Student: How does a nanobody grip a site that mixes oily side chains with charged and polar ones? Covering the first pays, but burying the second without partners is costly. The target is a Bet v I/Major latex protein domain-containing protein from Pentapetalae.

Target sequence: MGVFTYETEVVTKIPAAKLFNAVILDGDTLLPKIIPQAIKNVELIEGDGGPGSIKKITFGEGYQFKYVKHKVEAVDKENLSYSYSVIEGDALMNNALEKIVYETKVSPSPSGVGSICKSTSKYYTIGEFEIKEEQIKAGKDKSSALYKAIEAYLLANPDAY

Starting nanobody: QVQLVESGGGLVQAGGSLRLSCAASGRLYSNNIMGWFRQAPGKEREFVAVVFLSNGRTDYAHSVKGRFTISRDNAKNTVYLQMNSLKPEDTAVYYCAVDKFPFFPFFYDYWGQGTQVTVSS

This is the structural model for those sequences.
């Protein structure tokens, strides 16, 4: 109990700056477009979108979470990194979690083609909470599937971003 | 790691009822969720109903509210979909699905092979 951490890494064919611009800087518009069944709306409810801003994400029918609120922790356009925390909503599992912090960095692939997206997730526990190794694998597979959907969209829309 | 087997589909007259079952084998955790989806020919798969394994809370697509009821039997690792007042537009292949990592809620991880429901006029 305390802090549970895991990391993911996803490789894409999309150049790092383009991926960062699409997913991080314009994600509020892009994600509801790509996966409208899952993300219905992203609303900026406080701030200008930079650090300290609060966003409300409303999910589609059939998901456990009706909404979550994200606090933007950091945006670094030069180093292509982004951090936010989940501070409210059903994802906190009836107060078993204080917050969840996500940190993401996008880097050019060493091959010179495409990019690598590395993410760290930190779960700050209050009550009894456990994530099993099988669930971690499922989370990594979901992250990969999301980035593959984003990749497919960007490849089909090469003039975007 | 999780296998899902749907059963209970078939042919039924409009206004009739069917009960679908989804038997899960493999490991489920209390923070998992299970749902029913359907796909008619030439259409995208759509949400029907969901149950939260932690507390039994349910939710439904608007098109089925008041007619369908999702329920679970934790002892048998089974989820049911009671479908009443069936309409021809309910005709579809019905799929059961499990979300094992709900903290990233965009995708369900495991899917059954589906069971056909056909509602005739």
């Amino acid at each position: 109990m305390g802090v549970f951490t895991y990391e993911t890494e996803v490789v894409t064919k999309i150049p790092a700056a383009k991926l960062f611009n699409a997913v991080i800087l314009d994600g509020d518009t892009l994600l509801p477009k790509i996966i409208p069944q899952a993300i219905k709306n992203v609303e900026l409810i406080e701030g200008d979108g930079g650090p300290g801003s609060i966003k409300k994400i409303t999910f589609g029918e059939g998901y456990q979470f009706k909404y979550v609120k994200h606090k933007v922790e950091a945006v670094d356009k030069e180093n292509l990194s982004y951090s936010y925390s989940v501070i409210e909503g059903d994802a906190l599992m009836n107060n078993a979690l204080e917050k969840i912090v996500y940190e993401t960095k996008v880097s050019p692939s060493p091959s010179g083609v495409g990019s690598i997206c590395k993410s760290t997730s930190k779960y700050y526990t209050i009550g009894e909470f456990e994530i099993k190794e099988e669930q971690i694998k499922a989370g990594k597979d979901k992250s990969s599937a999301l980035y593959k959907a984003i990749e497919a969209y960007l490849l089909a829309n090469p003039d975007a971003y | 790691q999780v296998q899902l087997v749907e059963s209970g589909g078939g042919l039924v007259q409009a206004g009739g009822s069917l009960r679908l079952s989804c038997a899960a084998s493999g490991r489920l955790y209390s923070n998992n969720i299970m749902g029913w989806f359907r796909q008619a020919p030439g259409k995208e798969r759509e949400f029907v109903a969901v149950v939260f394994l932690s507390n039994g809370r349910t939710d439904y697509a608007h098109s089925v509210k008041g007619r369908f009821t999702i329920s679970r039997d934790n002892a048998k690792n089974t989820v049911y979909l009671q479908m009443n007042s069936l309409k021809p537009e309910d005709t579809a292949v019905y799929y059961c699905a499990v979300d094992k990592f709900p903290f990233f809620p965009f995708f369900y991880d495991y899917w059954g092979q589906g069971t056909q429901v056909t509602v005739s006029s």

Tutor: None of these binders has been made or assayed, so structures and outcomes alike are predictions. Numbering runs sequentially along each chain, with no antibody scheme. Substitutions are always in the binder, and the residues they contact are the target's. Each variant is compared with the parent, the best design so far.

Student: What about F52L/P102L/P105G? In CDR2, F52 rests on the target's Y63 and Q64. In CDR3, P102 grazes Q64, F65 and K142, while P105 lies against F59 and F65.

Tutor: It ranks far worse, with no reliable pose. Losing both prolines may leave CDR3 too flexible, though their effect cannot be separated from F52L.

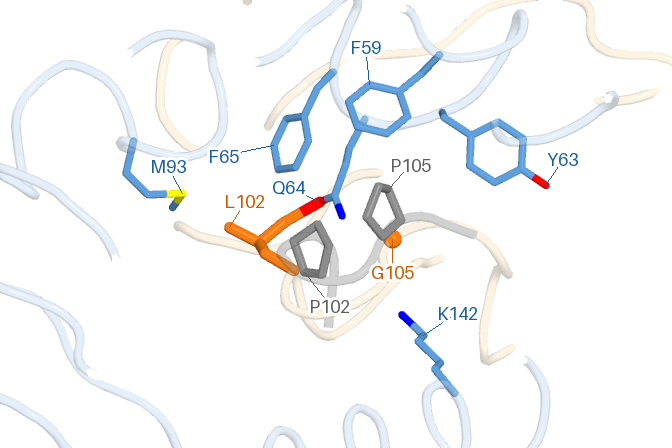
P102L and P105G near target F59, F65 and K142, with old side chains gray, new ones orange and target residues blue. The close-ups each come from a single predicted structure, whose polar contacts are dashed; the text goes by what most predictions agree on, which may be fewer bonds.

Student: And K100L/F106G, both in CDR3? K100 forms a salt bridge with the target's E134 and a backbone hydrogen bond to Q135. F106 contacts I35, A38, I39 and L146, and its backbone bonds to Y63.

Tutor: This is predicted to strengthen binding and becomes the parent. L100 keeps its backbone bond and lies against E134 and A138, while G106 hardly touches the target. The binder's N31 gains a hydrogen bond to E130's backbone, and its R57 a salt bridge with D90. Shedding a bulky ring may let the binder settle differently.

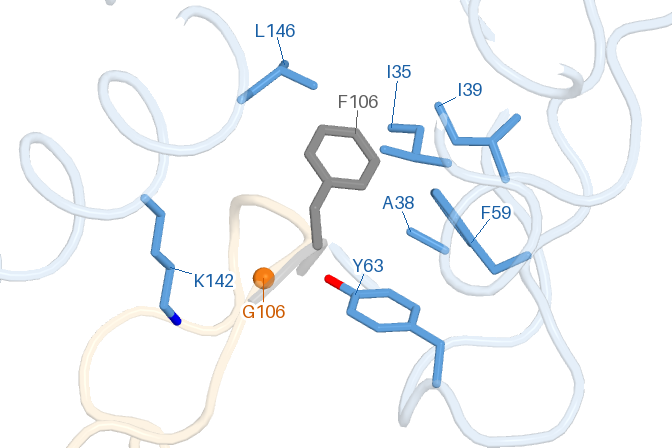
F106G beside target I35, A38, I39 and L146.

Student: What does I33S/F52L do? I33, in CDR1, and F52 both lean on the target's F65.

Tutor: It ranks about the same, so the parent stays. S33 only brushes Q64, and L52 moves onto M93, perhaps trading one nonpolar contact for another.

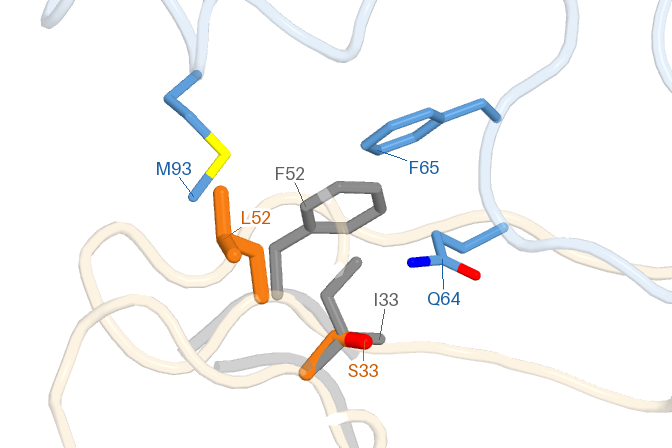
I33S and F52L near target Q64, F65 and M93.

Student: How about I33V/M34V/F104Y? I33 touches the target's F65, M34 has no steady partner, and F104 in CDR3 meets K142, S143 and L146.

Tutor: Predicted binding is essentially unchanged, and the parent stands. V33 meets Q64, and Y104 exchanges L146 for the target's Y102. These modest changes seem tolerated together.

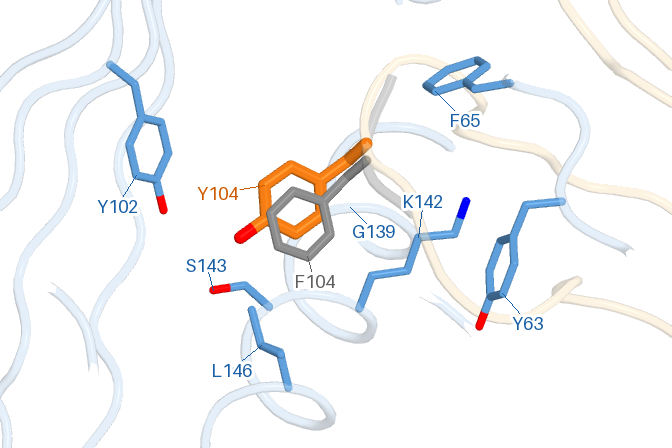
F104Y among target Y102, K142, S143 and L146.

Student: Consider L100D/G106R. L100 covers the target's E134 and A138, while G106 skims Y63, Q64 and K142.

Tutor: The pair is computed to be unfavorable. D100 keeps only the backbone bond to Q135, and R106 finds no firm partner. Aspartate plausibly suffers from both the lost packing and the like charge of E134.

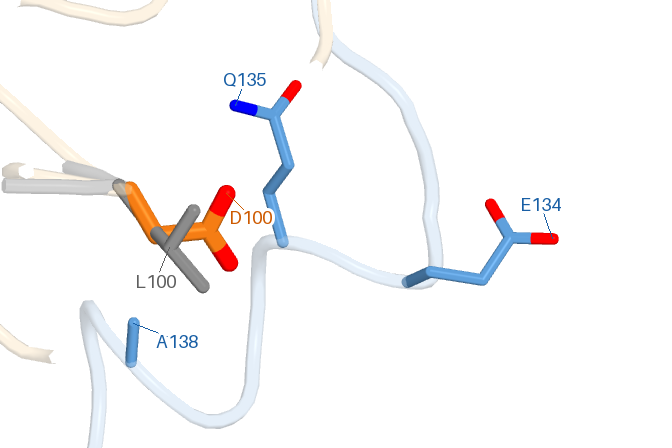
L100D beside target E134, Q135 and A138.

Student: What of Y29S/N55T/F103M? Y29 in CDR1 rests on the target's K132 and Q135, and N55 in CDR2 grazes N94. F103 in CDR3 sits among M93, L97, Y123, F129 and I131.

Tutor: By the model, it is less likely to bind. S29 gains a hydrogen bond to E134 but leaves K132, T55 changes little, and M103 loses L97. A flexible chain may fill that hydrophobic pocket less well than a ring.

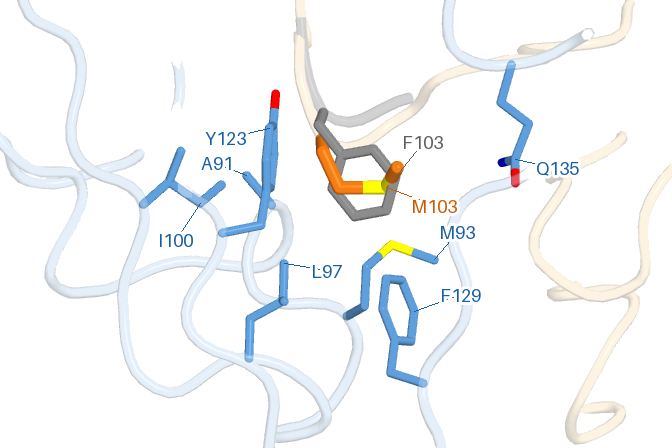
F103M near target M93, L97, Y123 and F129.

Student: And N32G/F101I? N32 in CDR1 just reaches the target's Q135. F101 in CDR3 contacts Y6, I131, Q135, A138 and G139, with a backbone bond to K142.

Tutor: Binding is predicted to weaken sharply, and no dependable pose emerges. Branched isoleucine may fit poorly where a flat ring lies against the helix, though glycine could also loosen CDR1.

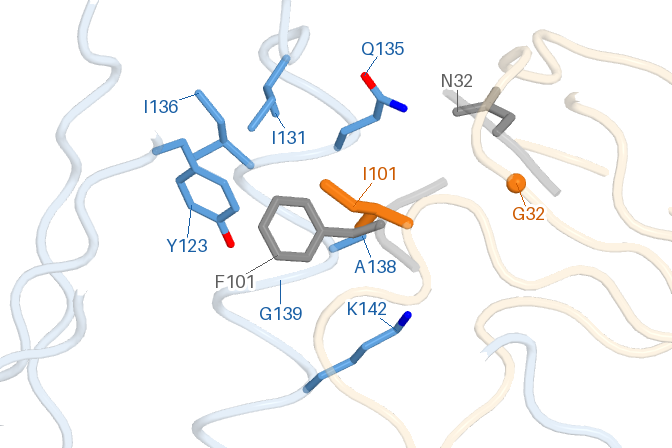
N32G and F101I near target I131, Q135, A138 and G139.

Student: How does Y29L/L100V/F103L fare? Y29 touches the target's K132 and Q135, L100 covers E134 and A138, and F103 occupies the pocket by F129.

Tutor: It ranks far worse. L29 keeps its partners, but V100 loses its side-chain packing, and L103 gives up L97 and I131 while gaining F65. Hydrophobicity alone seems insufficient, with reach and shape mattering too.

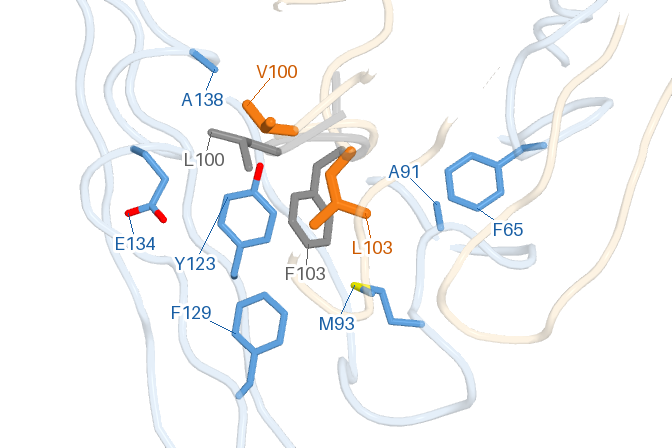
L100V and F103L near target M93, F129, E134 and A138.

Student: What happens with N31G/R57E/L100N? N31 in CDR1 hydrogen-bonds to the target's Q135 and E130's backbone, R57 in CDR2 pairs with D90, and L100 lies on E134 and A138.

Tutor: This is computed to be highly unfavorable, leaving no trustworthy pose. Glycine cannot make side-chain bonds, glutamate would repel D90, and asparagine replaces a nonpolar surface. Any of these could be responsible.

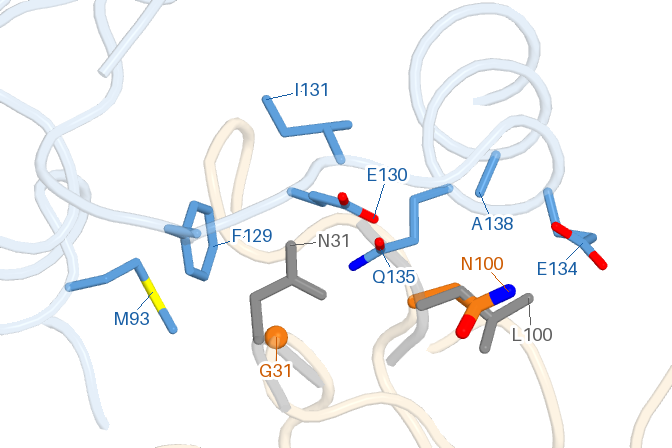
N31G and L100N near target E130, E134, Q135 and A138.

Student: And R27S/D99S/P105L? R27 in CDR1 has no stable contact. D99 in CDR3 hydrogen-bonds to the target's Q64 and forms a salt bridge with K142, and P105 touches F59.

Tutor: The variant ranks worse. S27 barely reaches E134, S99 makes only a hydrogen bond to K142, and L105 shifts to I39 and L146. The new packing may not repay the lost charge pair and proline stiffness.

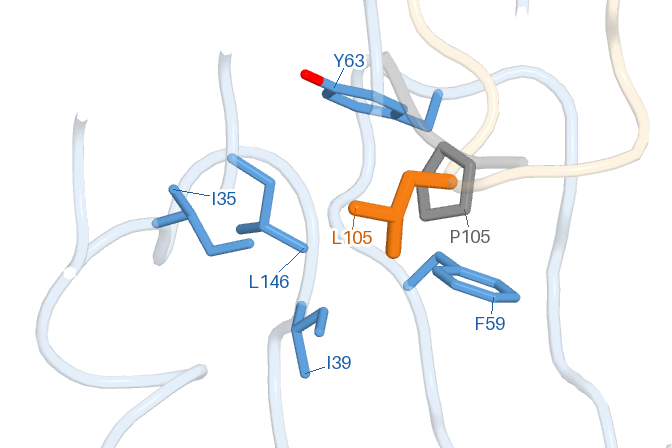
P105L near target I39, F59 and L146.

Student: What about F103W/F104L/F107G, all in CDR3? F103 sits in the pocket by the target's F129, F104 meets K142, S143 and L146, and F107 lies on D141 and K142.

Tutor: By the model, this is more likely to bind, and it becomes the parent. W103 loses L97 but adds F65 and A91, hydrogen-bonding to A91's backbone. L104 lies against G139, K142 and S143. The backbones of L104 and G107 bond to Y63 and K142 respectively, so smaller side chains may let the main chain approach more closely.

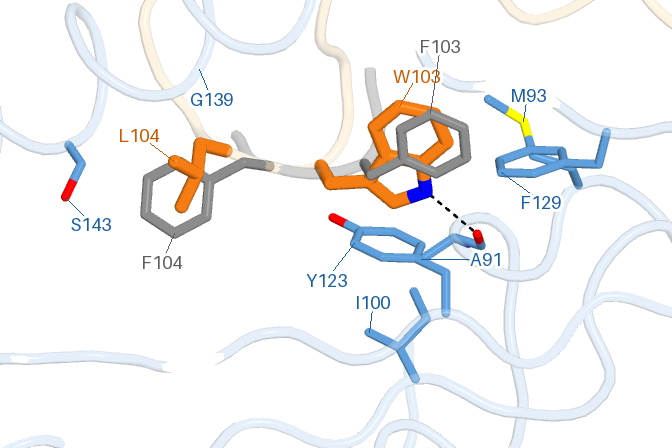
F103W and F104L near target A91, M93, F129, G139 and S143.

Student: What comes of M34V/W103F? M34 still lacks a steady contact, and W103 fills the pocket, bonded to the target's A91.

Tutor: The ranking hardly moves, and the parent stays. F103 loses A91 and F65 but regains L97. Either ring apparently serves, hinting that the previous gain owes more to F104L, F107G or both.

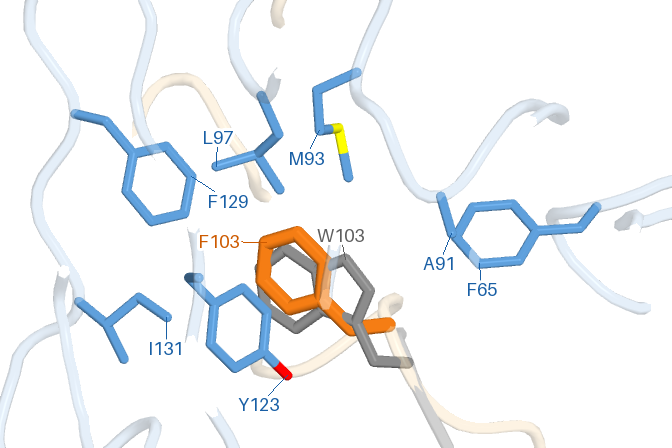
W103F among target F65, A91, L97 and F129.

Student: How about N55Q/F101M? N55 grazes the target's N94, and F101 contacts Y6, Q135, A138 and G139.

Tutor: It is predicted to weaken binding. Q55 remains marginal, M101 loses A138, and the binder's L104 slips off K142 and S143. The ring at 101 may help seat the surrounding loop.

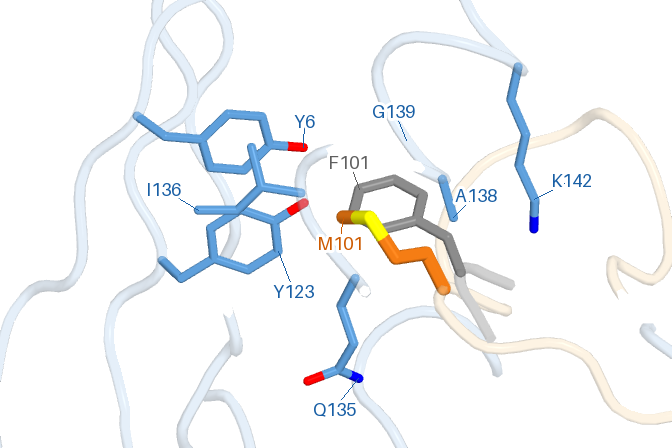
F101M beside target Y6, Q135, A138 and G139.

Student: And N31W/R57E/F101Q? N31 bonds to the target's E130 and Q135, R57 pairs with D90 near the like-charged K66, and F101 lies between Y6 and the helix.

Tutor: By the model, it is much less likely to bind. The pose shifts, taking W31 to I35, E57 to K148 and Q101 to Y63. Changing these anchors together probably undoes the original fit.

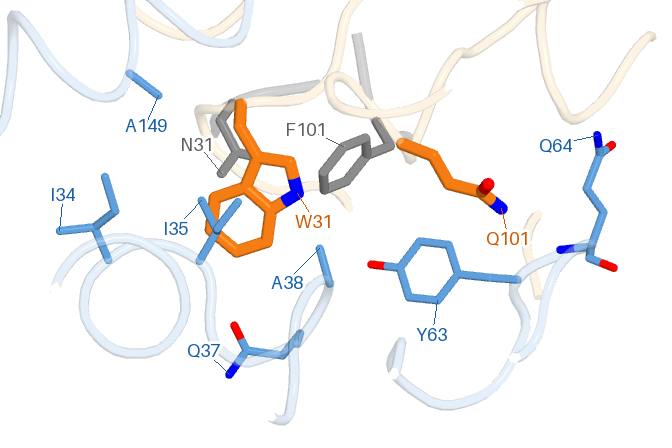
N31W and F101Q near target I35 and Y63, with the old binder laid onto the new pose.

Student: What does N55D/W103F give? N55 just touches the target's N94, and W103 reaches across the pocket to A91.

Tutor: It is computed to be roughly neutral, so the parent is kept. D55 gains a hydrogen bond to N94, while F103 loses A91 and F65. These may offset each other, or both may matter little.

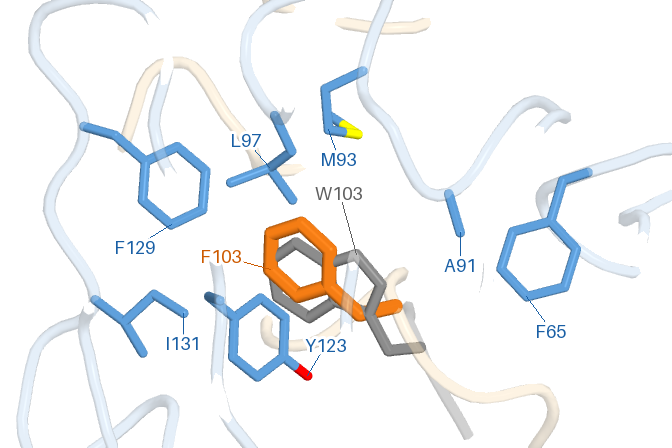
W103F near target F65, A91, M93 and F129.

Student: And I33S/F52L on this parent? I33 now rests on the target's Q64, and F52 on F65 and M93.

Tutor: It ranks better and is carried forward. S33 keeps Q64, and L52 spans Q64, F65 and M93. The binder's N31, V50 and R57 add packing against M93, Q64 and D90 respectively. This pair was neutral earlier, so its benefit seems to depend on the remodelled CDR3.

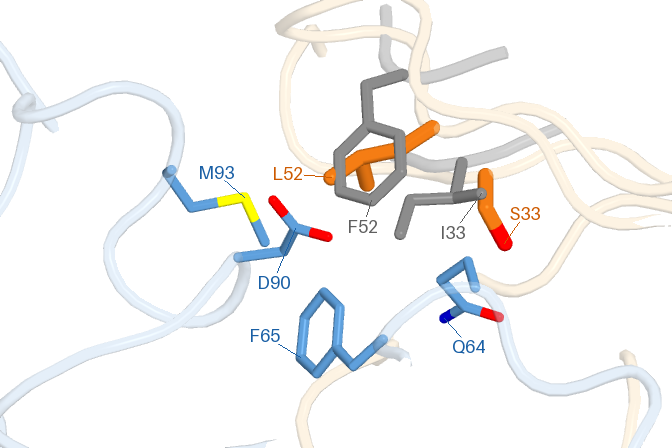
I33S and F52L near target Q64, F65, D90 and M93.

Student: Which design is best overall?

Tutor: That one, carrying I33S/F52L/K100L/F103W/F104L/F106G/F107G. It ranks far better than the start, with a confidently predicted interface.

Final nanobody: QVQLVESGGGLVQAGGSLRLSCAASGRLYSNNSMGWFRQAPGKEREFVAVVLLSNGRTDYAHSVKGRFTISRDNAKNTVYLQMNSLKPEDTAVYYCAVDLFPWLPGGYDYWGQGTQVTVSS

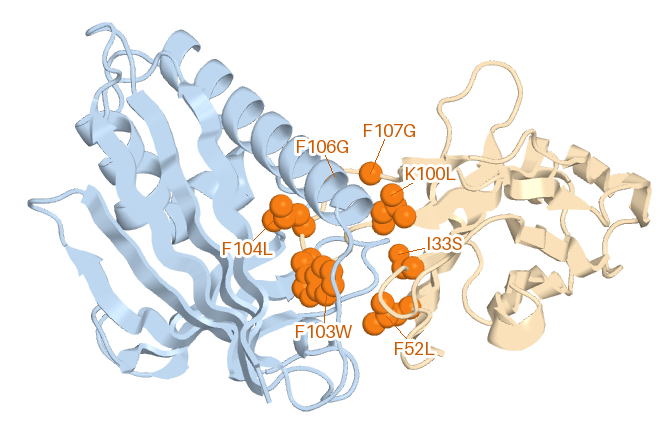
The final complex, with the target pale blue, the binder pale orange and side chains that differ from the start as orange spheres.

Student: So what does this target want from a binder?

Tutor: The predictions favor a CDR3 with a pair of aromatic anchors: phenylalanine at 101 against the target's Y6 and helix, and tryptophan or phenylalanine at 103 among M93, Y123, F129 and I131. Around them, they favor leucine at 100 and 104, prolines at 102 and 105, and glycines at 106 and 107, with the backbone bonding to the target's Y63 and K142. With that loop, the binder's S33 and L52 suit the Q64, F65 and M93 patch.

They also favor keeping the binder's polar links: N31 to the target's E130 and Q135, R57 to D90, and D99 to K142. They disfavor nonaromatic anchors, short or acidic residues at 100, glutamate at 57 and replacing the prolines. Because the substitutions come in groups, each of these preferences remains an inference.